# Shaping a minibinder against IscU

An arginine projects from a helix at one edge of this site, offering a positive charge at its tip and a long stem for other side chains to lean on. It belongs to IscU (nifU), a NifU family protein of the SUF iron-sulfur assembly system, here paired with a 73-residue helical binder.

Target sequence: MSSDIYREIILDHYKNPRNYGKLEKPDLTSRDSNPLCGDVIEIQMVLDGNKIGAIKFNGEGCAISRAATSMLVEYIEGKPLDEVKEIDKGVILEMLGVGEVGPSRIKCALLGLKVLKMATYAHLGSKLSEEELREY

Starting binder: SPYLQELLDFYRSLSPEIQKAMREFIRRRKRENPDALYIEIIFDFLDEYGLEYNDLVILSMSEKELEEFVRQI

Predicted starting complex, target first:
Amino acid sequence: MSSDIYREIILDHYKNPRNYGKLEKPDLTSRDSNPLCGDVIEIQMVLDGNKIGAIKFNGEGCAISRAATSMLVEYIEGKPLDEVKEIDKGVILEMLGVGEVGPSRIKCALLGLKVLKMATYAHLGSKLSEEELREY
Amino acid sequence: SPYLQELLDFYRSLSPEIQKAMREFIRRRKRENPDALYIEIIFDFLDEYGLEYNDLVILSMSEKELEEFVRQI
């Protein structure tokens, strides 16, 4: 029973991704891919002061990567951009309802978060070390 | 893709009768609804036949990869 709950949630977000598409005049755009499986995610934002006023994502990939990104953008919409810094892999795995995942699956699950953080840090003028960025 | 090979290995571990049933099930569902997603068809088959498998393998595959799986069986 419990193993089927995350399947249904993931498939719902895969088939009905929240905030999917493109913004006409985004303030921020970031795009990246997972070279192991070819997943691609683009995130676009319009800022309202220091908050995320509108956010959309698009791309292609597996059900896990799309669902994780759909849950993420739904969660962060309307929040201060600085709060993106506080989101870690544990938050993403909790949203998906999965326990431990292998190293290759974790990269699929985290691709949207990586894209969101890279856009956020570029806008705020902050930098993560190359070593920290590689851990995504 | 390592997920494609994992799913193929699982398929090949099934009896010839279940393998045939899976192929026929997928073909019928796609004929009935060409817009149906392979991910849903494959999960429906596993559920209907009471087969346990690691959902994360299938959830980590794109429709293009699942289409390739179907082509190989």

All structures are computed, and each change is judged by how a prediction rates the interface, with nothing measured.

The arginine is the target's R105, met initially by binder residues Y3, E6 and L56. The binder's third helix lies along the target's R7, L11 and K15, while its fourth reaches the target's I10, A63 and I64. Each round alters the template, meaning the best design so far.

## 1. V57→A

V57→A, in the binder's fourth helix, brings a large predicted loss. Both valine and alanine only graze the target's R105, but the binder shifts and its E6 loses a salt bridge to that arginine. Valine may help hold the helices in position.

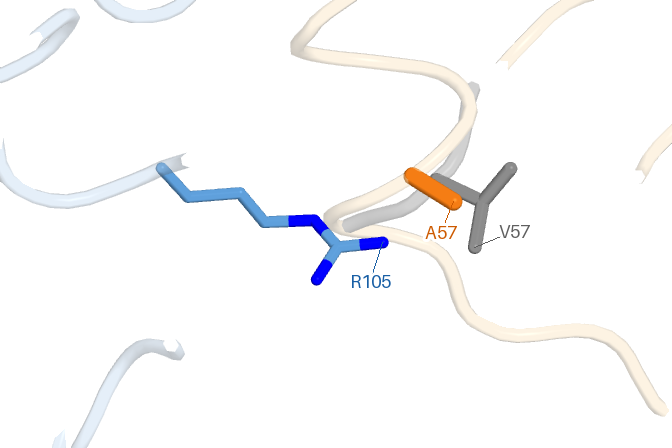
V57→A beside target R105, with the old side chain gray, the new one orange and target residues blue. Dashes in these pictures mark polar contacts in a single prediction; the description keeps to bonds found in a majority of the models.

## 2. D47→N

D47→N, in the third helix, is disfavored by the calculation. Aspartate forms a salt bridge with the target's R7, whereas asparagine, similar in shape but neutral, finds no steady partner. Binder D55 and L59 also lose touch with the target's Y6. The charge appears to be what matters.

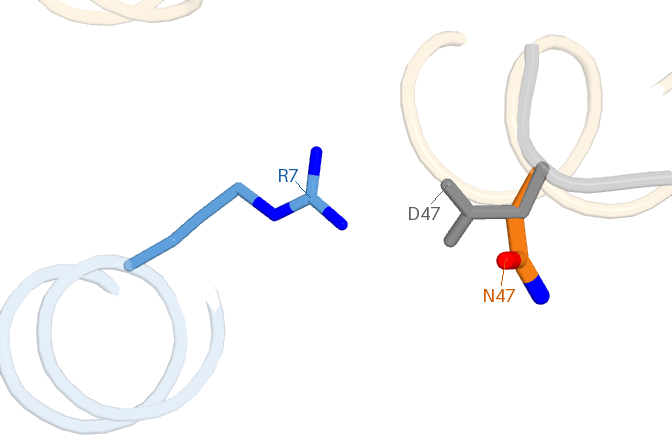
D47→N near target R7.

## 3. E40→N and L56→E

Together, E40→N and L56→E are strongly disfavored. In the template, E40 on the third helix makes a salt bridge with the target's K15, and L56 on the fourth rests against the target's R105. The variant cannot be placed reliably. Either the lost charge pair or the replacement of a nonpolar side chain by an acid could be responsible.

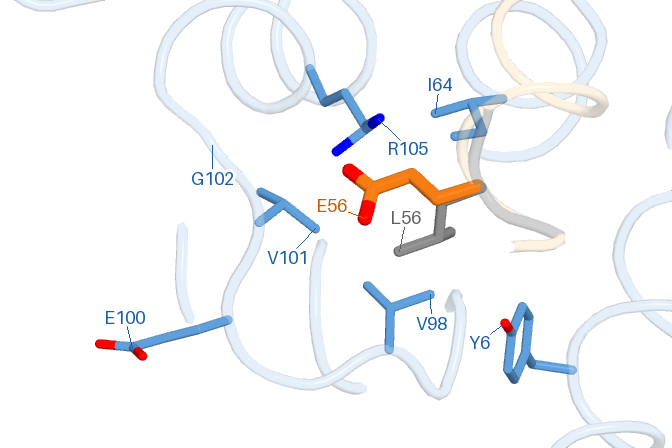
L56→E, laid onto the earlier pose, with target residues including I64, V98, V101 and R105.

## 4. D55→E

D55→E, in the fourth helix, yields a predicted gain and becomes the template. Glutamate keeps the salt bridge to the target's R7 and adds a hydrogen bond to its S3. The longer reach seems to outweigh a close approach to the target's like-charged D4 and the loss of contact between its Y6 and binder positions 55 and 59.

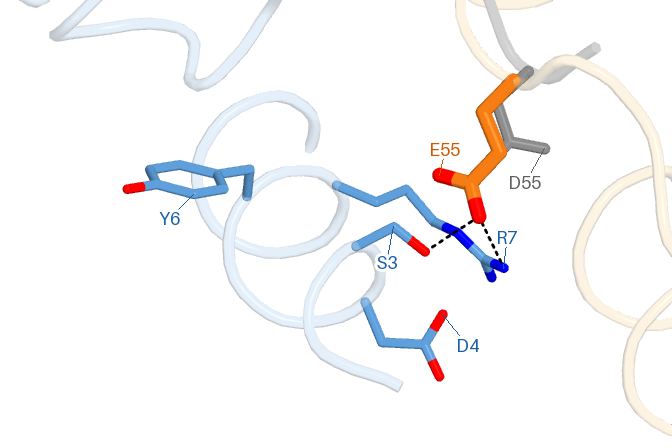
D55→E among target S3, D4, Y6 and R7.

## 5. L59→P and E63→Q

The calculation strongly disfavors L59→P with E63→Q. L59, in the fourth helix, nestles against the target's I10 and I64 and makes backbone hydrogen bonds with its A63 and I64. E63, in the fifth, only brushes the target's Y14. The variant has no dependable placement. Proline lacks an amide hydrogen and distorts helices, making it the likelier cause, though the changes are not separated.

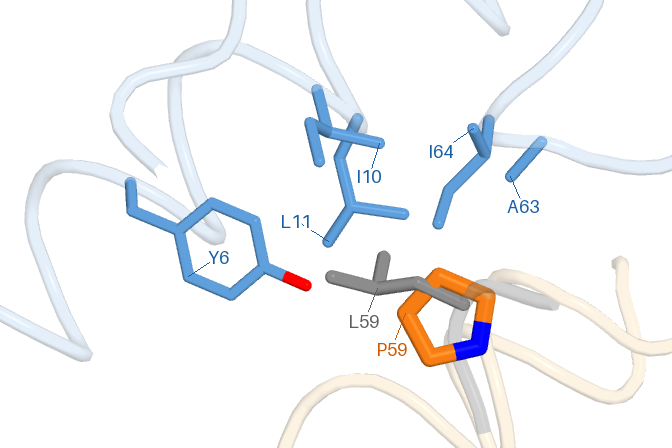
L59→P with target Y6, I10, L11, A63 and I64.

## 6. I39→H and L56→H

A predicted loss follows I39→H with L56→H. On the third helix, H39 keeps isoleucine's contact with the target's L11 and adds its Y14. H56 touches the target's V98 in place of the I64 and V101 that leucine meets in this template. Binder D35 gains a backbone hydrogen bond to the target's K15, and binder F43 and L59 reach its L11. Despite these additions, a polar ring may suit one or both nonpolar patches poorly.

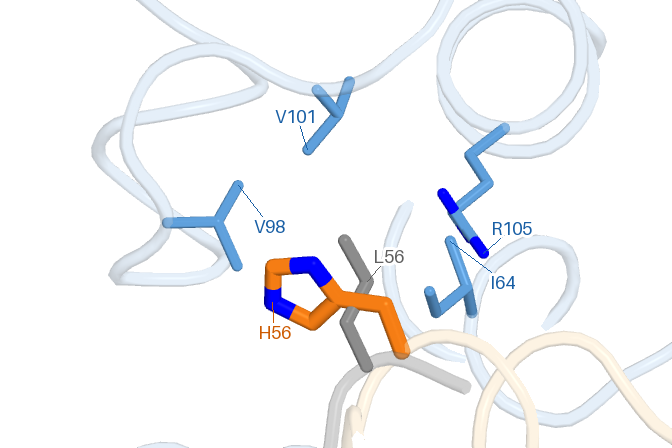
L56→H with target I64, V98, V101 and R105.

## 7. L59→K

L59→K produces a large predicted loss. Leucine's fit against the target's I10 and I64 gives way to an uncertain binding arrangement. Lysine can make the same backbone hydrogen bonds in principle, so the difficulty probably lies in bringing a charge onto a hydrophobic surface.

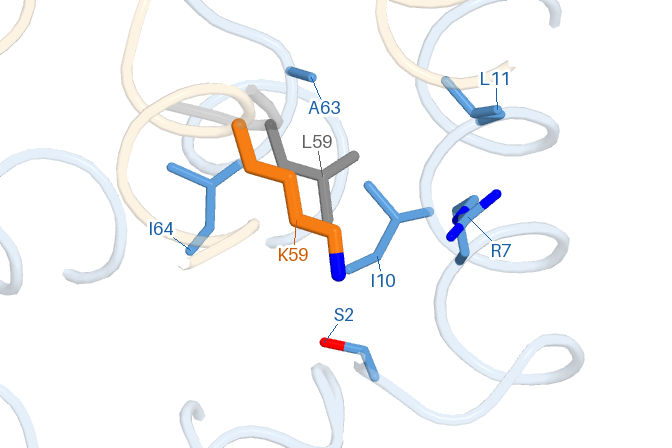
L59→K with target residues including I10, L11, A63 and I64.

## 8. E55→Y

E55→Y is disfavored. Tyrosine lies against the target's S3 and R7 but gives up glutamate's hydrogen bond and salt bridge to them. Elsewhere, binder Y3 gains a hydrogen bond to the target's S104 and binder F43 meets its L11, while binder L56 leaves its V101. Since aspartate and glutamate both pair with R7, position 55 seems to call for an acid.

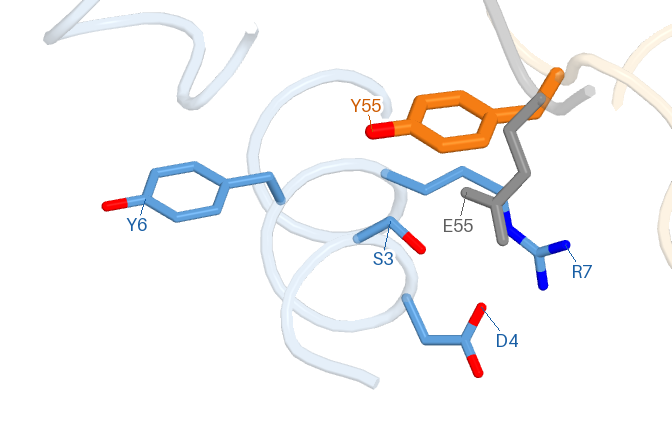
E55→Y among target S3, D4, Y6 and R7.

## 9. L59→H

With L59→H, the predicted loss is large. The template's contacts with the target's I10, A63 and I64 are replaced by no trustworthy arrangement. Histidine is flat and polar, and the results with proline, lysine and histidine together suggest a need for a helix-friendly aliphatic side chain here.

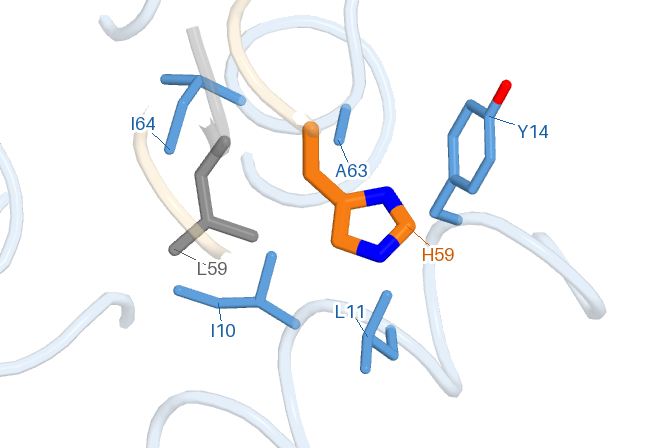
L59→H with target I10, L11, Y14, A63 and I64.

## 10. F43→Q

F43→Q, in the third helix, is heavily disfavored. Both side chains lie against the target's R7, so the contacts do not explain the drop. The aromatic ring may cover the arginine better or support the binder's own fold.

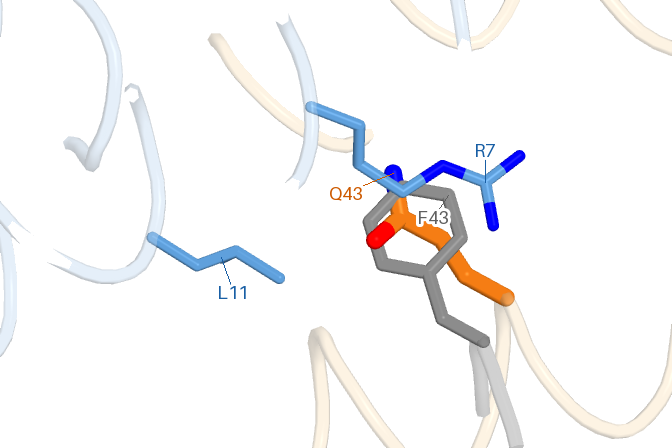
F43→Q beside target R7 and L11.

## 11. Y3→W and S60→N

The calculation favors Y3→W with S60→N, and both enter the template. In the first helix, tryptophan keeps tyrosine's contact with the target's R105 using a broader ring. In the fourth, serine only skims the target's C62, I64 and R105, whereas asparagine hydrogen-bonds to the R105 backbone. Binder L56 also reaches the target's I5, and binder E55 no longer crowds its D4. Either change, or both, could supply the gain.

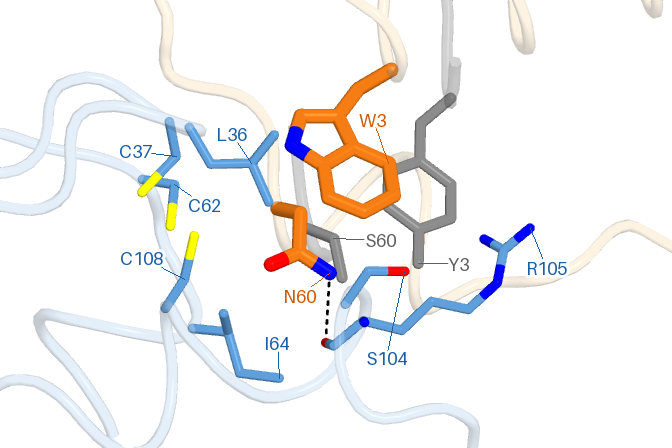
S60→N and Y3→W with target residues including C62, I64, S104, R105 and C108.

## 12. S62→D

S62→D, in the loop after the fourth helix, causes a large predicted loss. Both residues make only glancing contact with the target's G61 and C62, and binder P2 loses contact with its L36. This explains little, though an unpaired charge may be costly so near the target's loop.

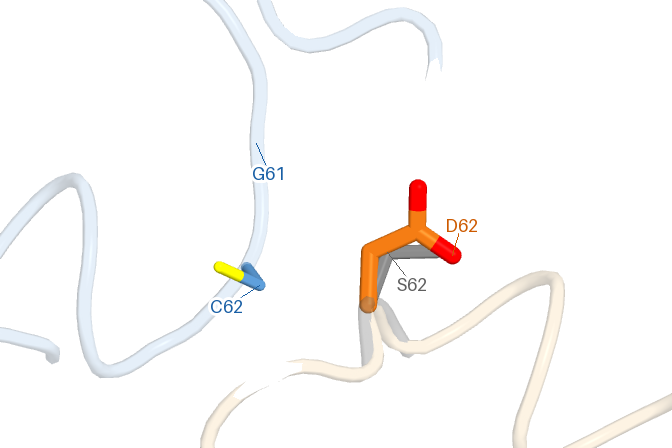
S62→D beside target G61 and C62.

## 13. N54→Q and M61→F

N54→Q and M61→F, in the loops flanking the fourth helix, are strongly disfavored as a pair. Q54 loses asparagine's faint contact with the target's R105. F61 gains a backbone hydrogen bond with the target's A63, which methionine only grazes. However, binder N60 loses its hydrogen bond to R105, binder P2 and L56 leave the target's L36 and I5 respectively, and binder E55 again nears its D4. One new bond apparently cannot offset this wider disturbance.

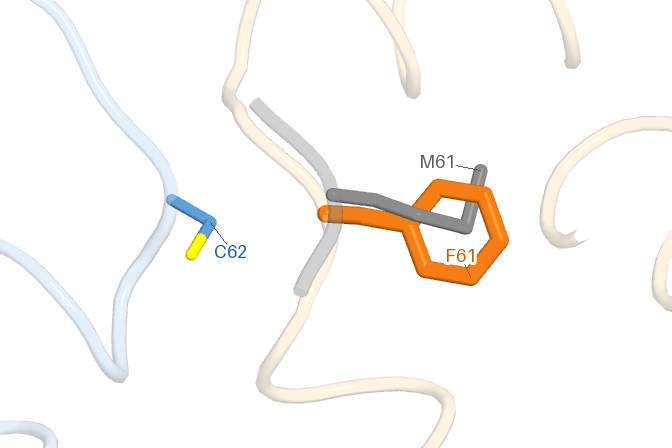
M61→F beside target C62.

## 14. M61→D

M61→D gives a large predicted loss. Aspartate, like methionine, hardly meets the target's C62 and A63, yet binder P2, L56 and N60 lose the same contacts as in the previous round. Methionine may help seat this part of the binder, a role that neither replacement seems to fill.

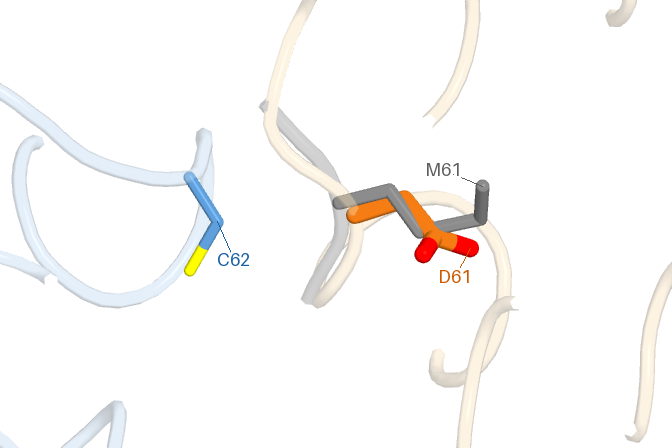
M61→D beside target C62.

## 15. E40→G

The calculation comes down heavily against E40→G. Glutamate both rests against the target's K15 and pairs with its charge, and with glycine the binder has no reliable placement. Glycine may also loosen the helix, but the missing acid is a feature shared with the earlier asparagine variant.

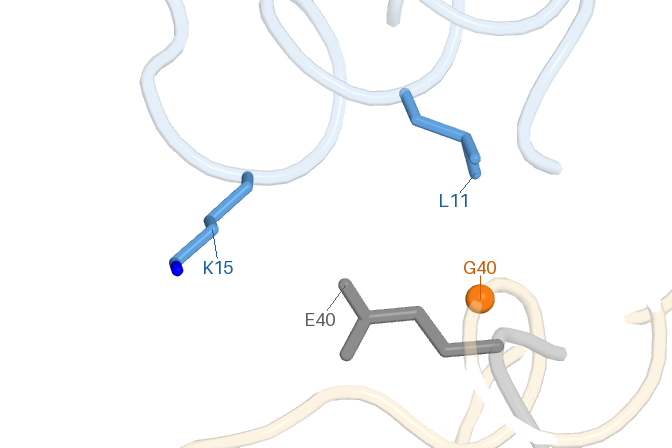
E40→G near target L11 and K15.

## 16. L56→F and E63→D

Combining L56→F and E63→D leads to a large predicted loss. Phenylalanine keeps the target's V98 and V101 but trades its I5 for R105, while position 63 still only brushes its Y14. Binder E6 and N60 lose their polar links to R105, and binder P2 leaves the target's L36. Binder E55 bonds to the target's S3 but nears its D4, and binder S62 meets its G61. The bulkier ring may displace its neighbors, though its effect is not isolated.

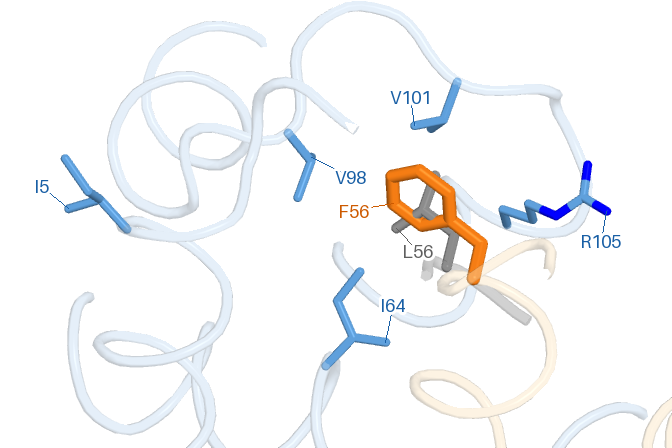
L56→F with target I5, I64, V98, V101 and R105.

## 17. N54→D

N54→D is favored by the calculation and is kept. Asparagine scarcely reaches the target's R105, whereas aspartate forms a salt bridge with it, and binder L56 settles against the same arginine. Adding charge at constant size probably explains the gain, mirroring the loss from D47→N.

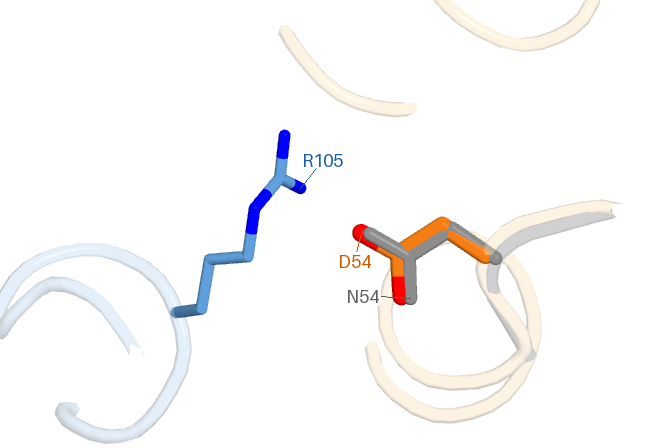
N54→D beside target R105.

## What the target wants

The best design carries Y3→W, N54→D, D55→E and S60→N. It is strongly favored over the start, and its interface is predicted with confidence.

Final binder: SPWLQELLDFYRSLSPEIQKAMREFIRRRKRENPDALYIEIIFDFLDEYGLEYDELVILNMSEKELEEFVRQI

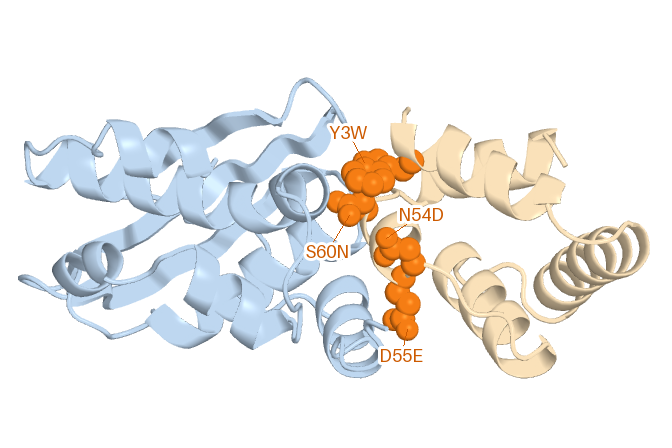
The final complex, with the target pale blue, the binder pale orange and side chains that differ from the start as orange spheres.

The predictions favor acids facing the target's positive residues: binder E6 and D54 at R105, D47 and E55 at R7, and E40 at K15. They also favor the combination of binder W3 against the target's R105 and N60 bonded to its backbone.

Between these charges, the preference is for nonpolar side chains. Binder L59 fits the target's I10 and I64, and binder L56 covers its I5, V98 and V101. Binder F43 lies on the target's R7, while binder L37 and I39 cover the stretch from its L11 to K15.

The calculations argue against removing the paired acids, putting polar or charged side chains at binder positions 43 and 59, or adding acids at 61 and 62. Every variant replacing binder L56 is disfavored, though always with a second change. Binder V57, M61 and S62 are also best retained, since replacing even these lightly touching residues carries a large predicted cost.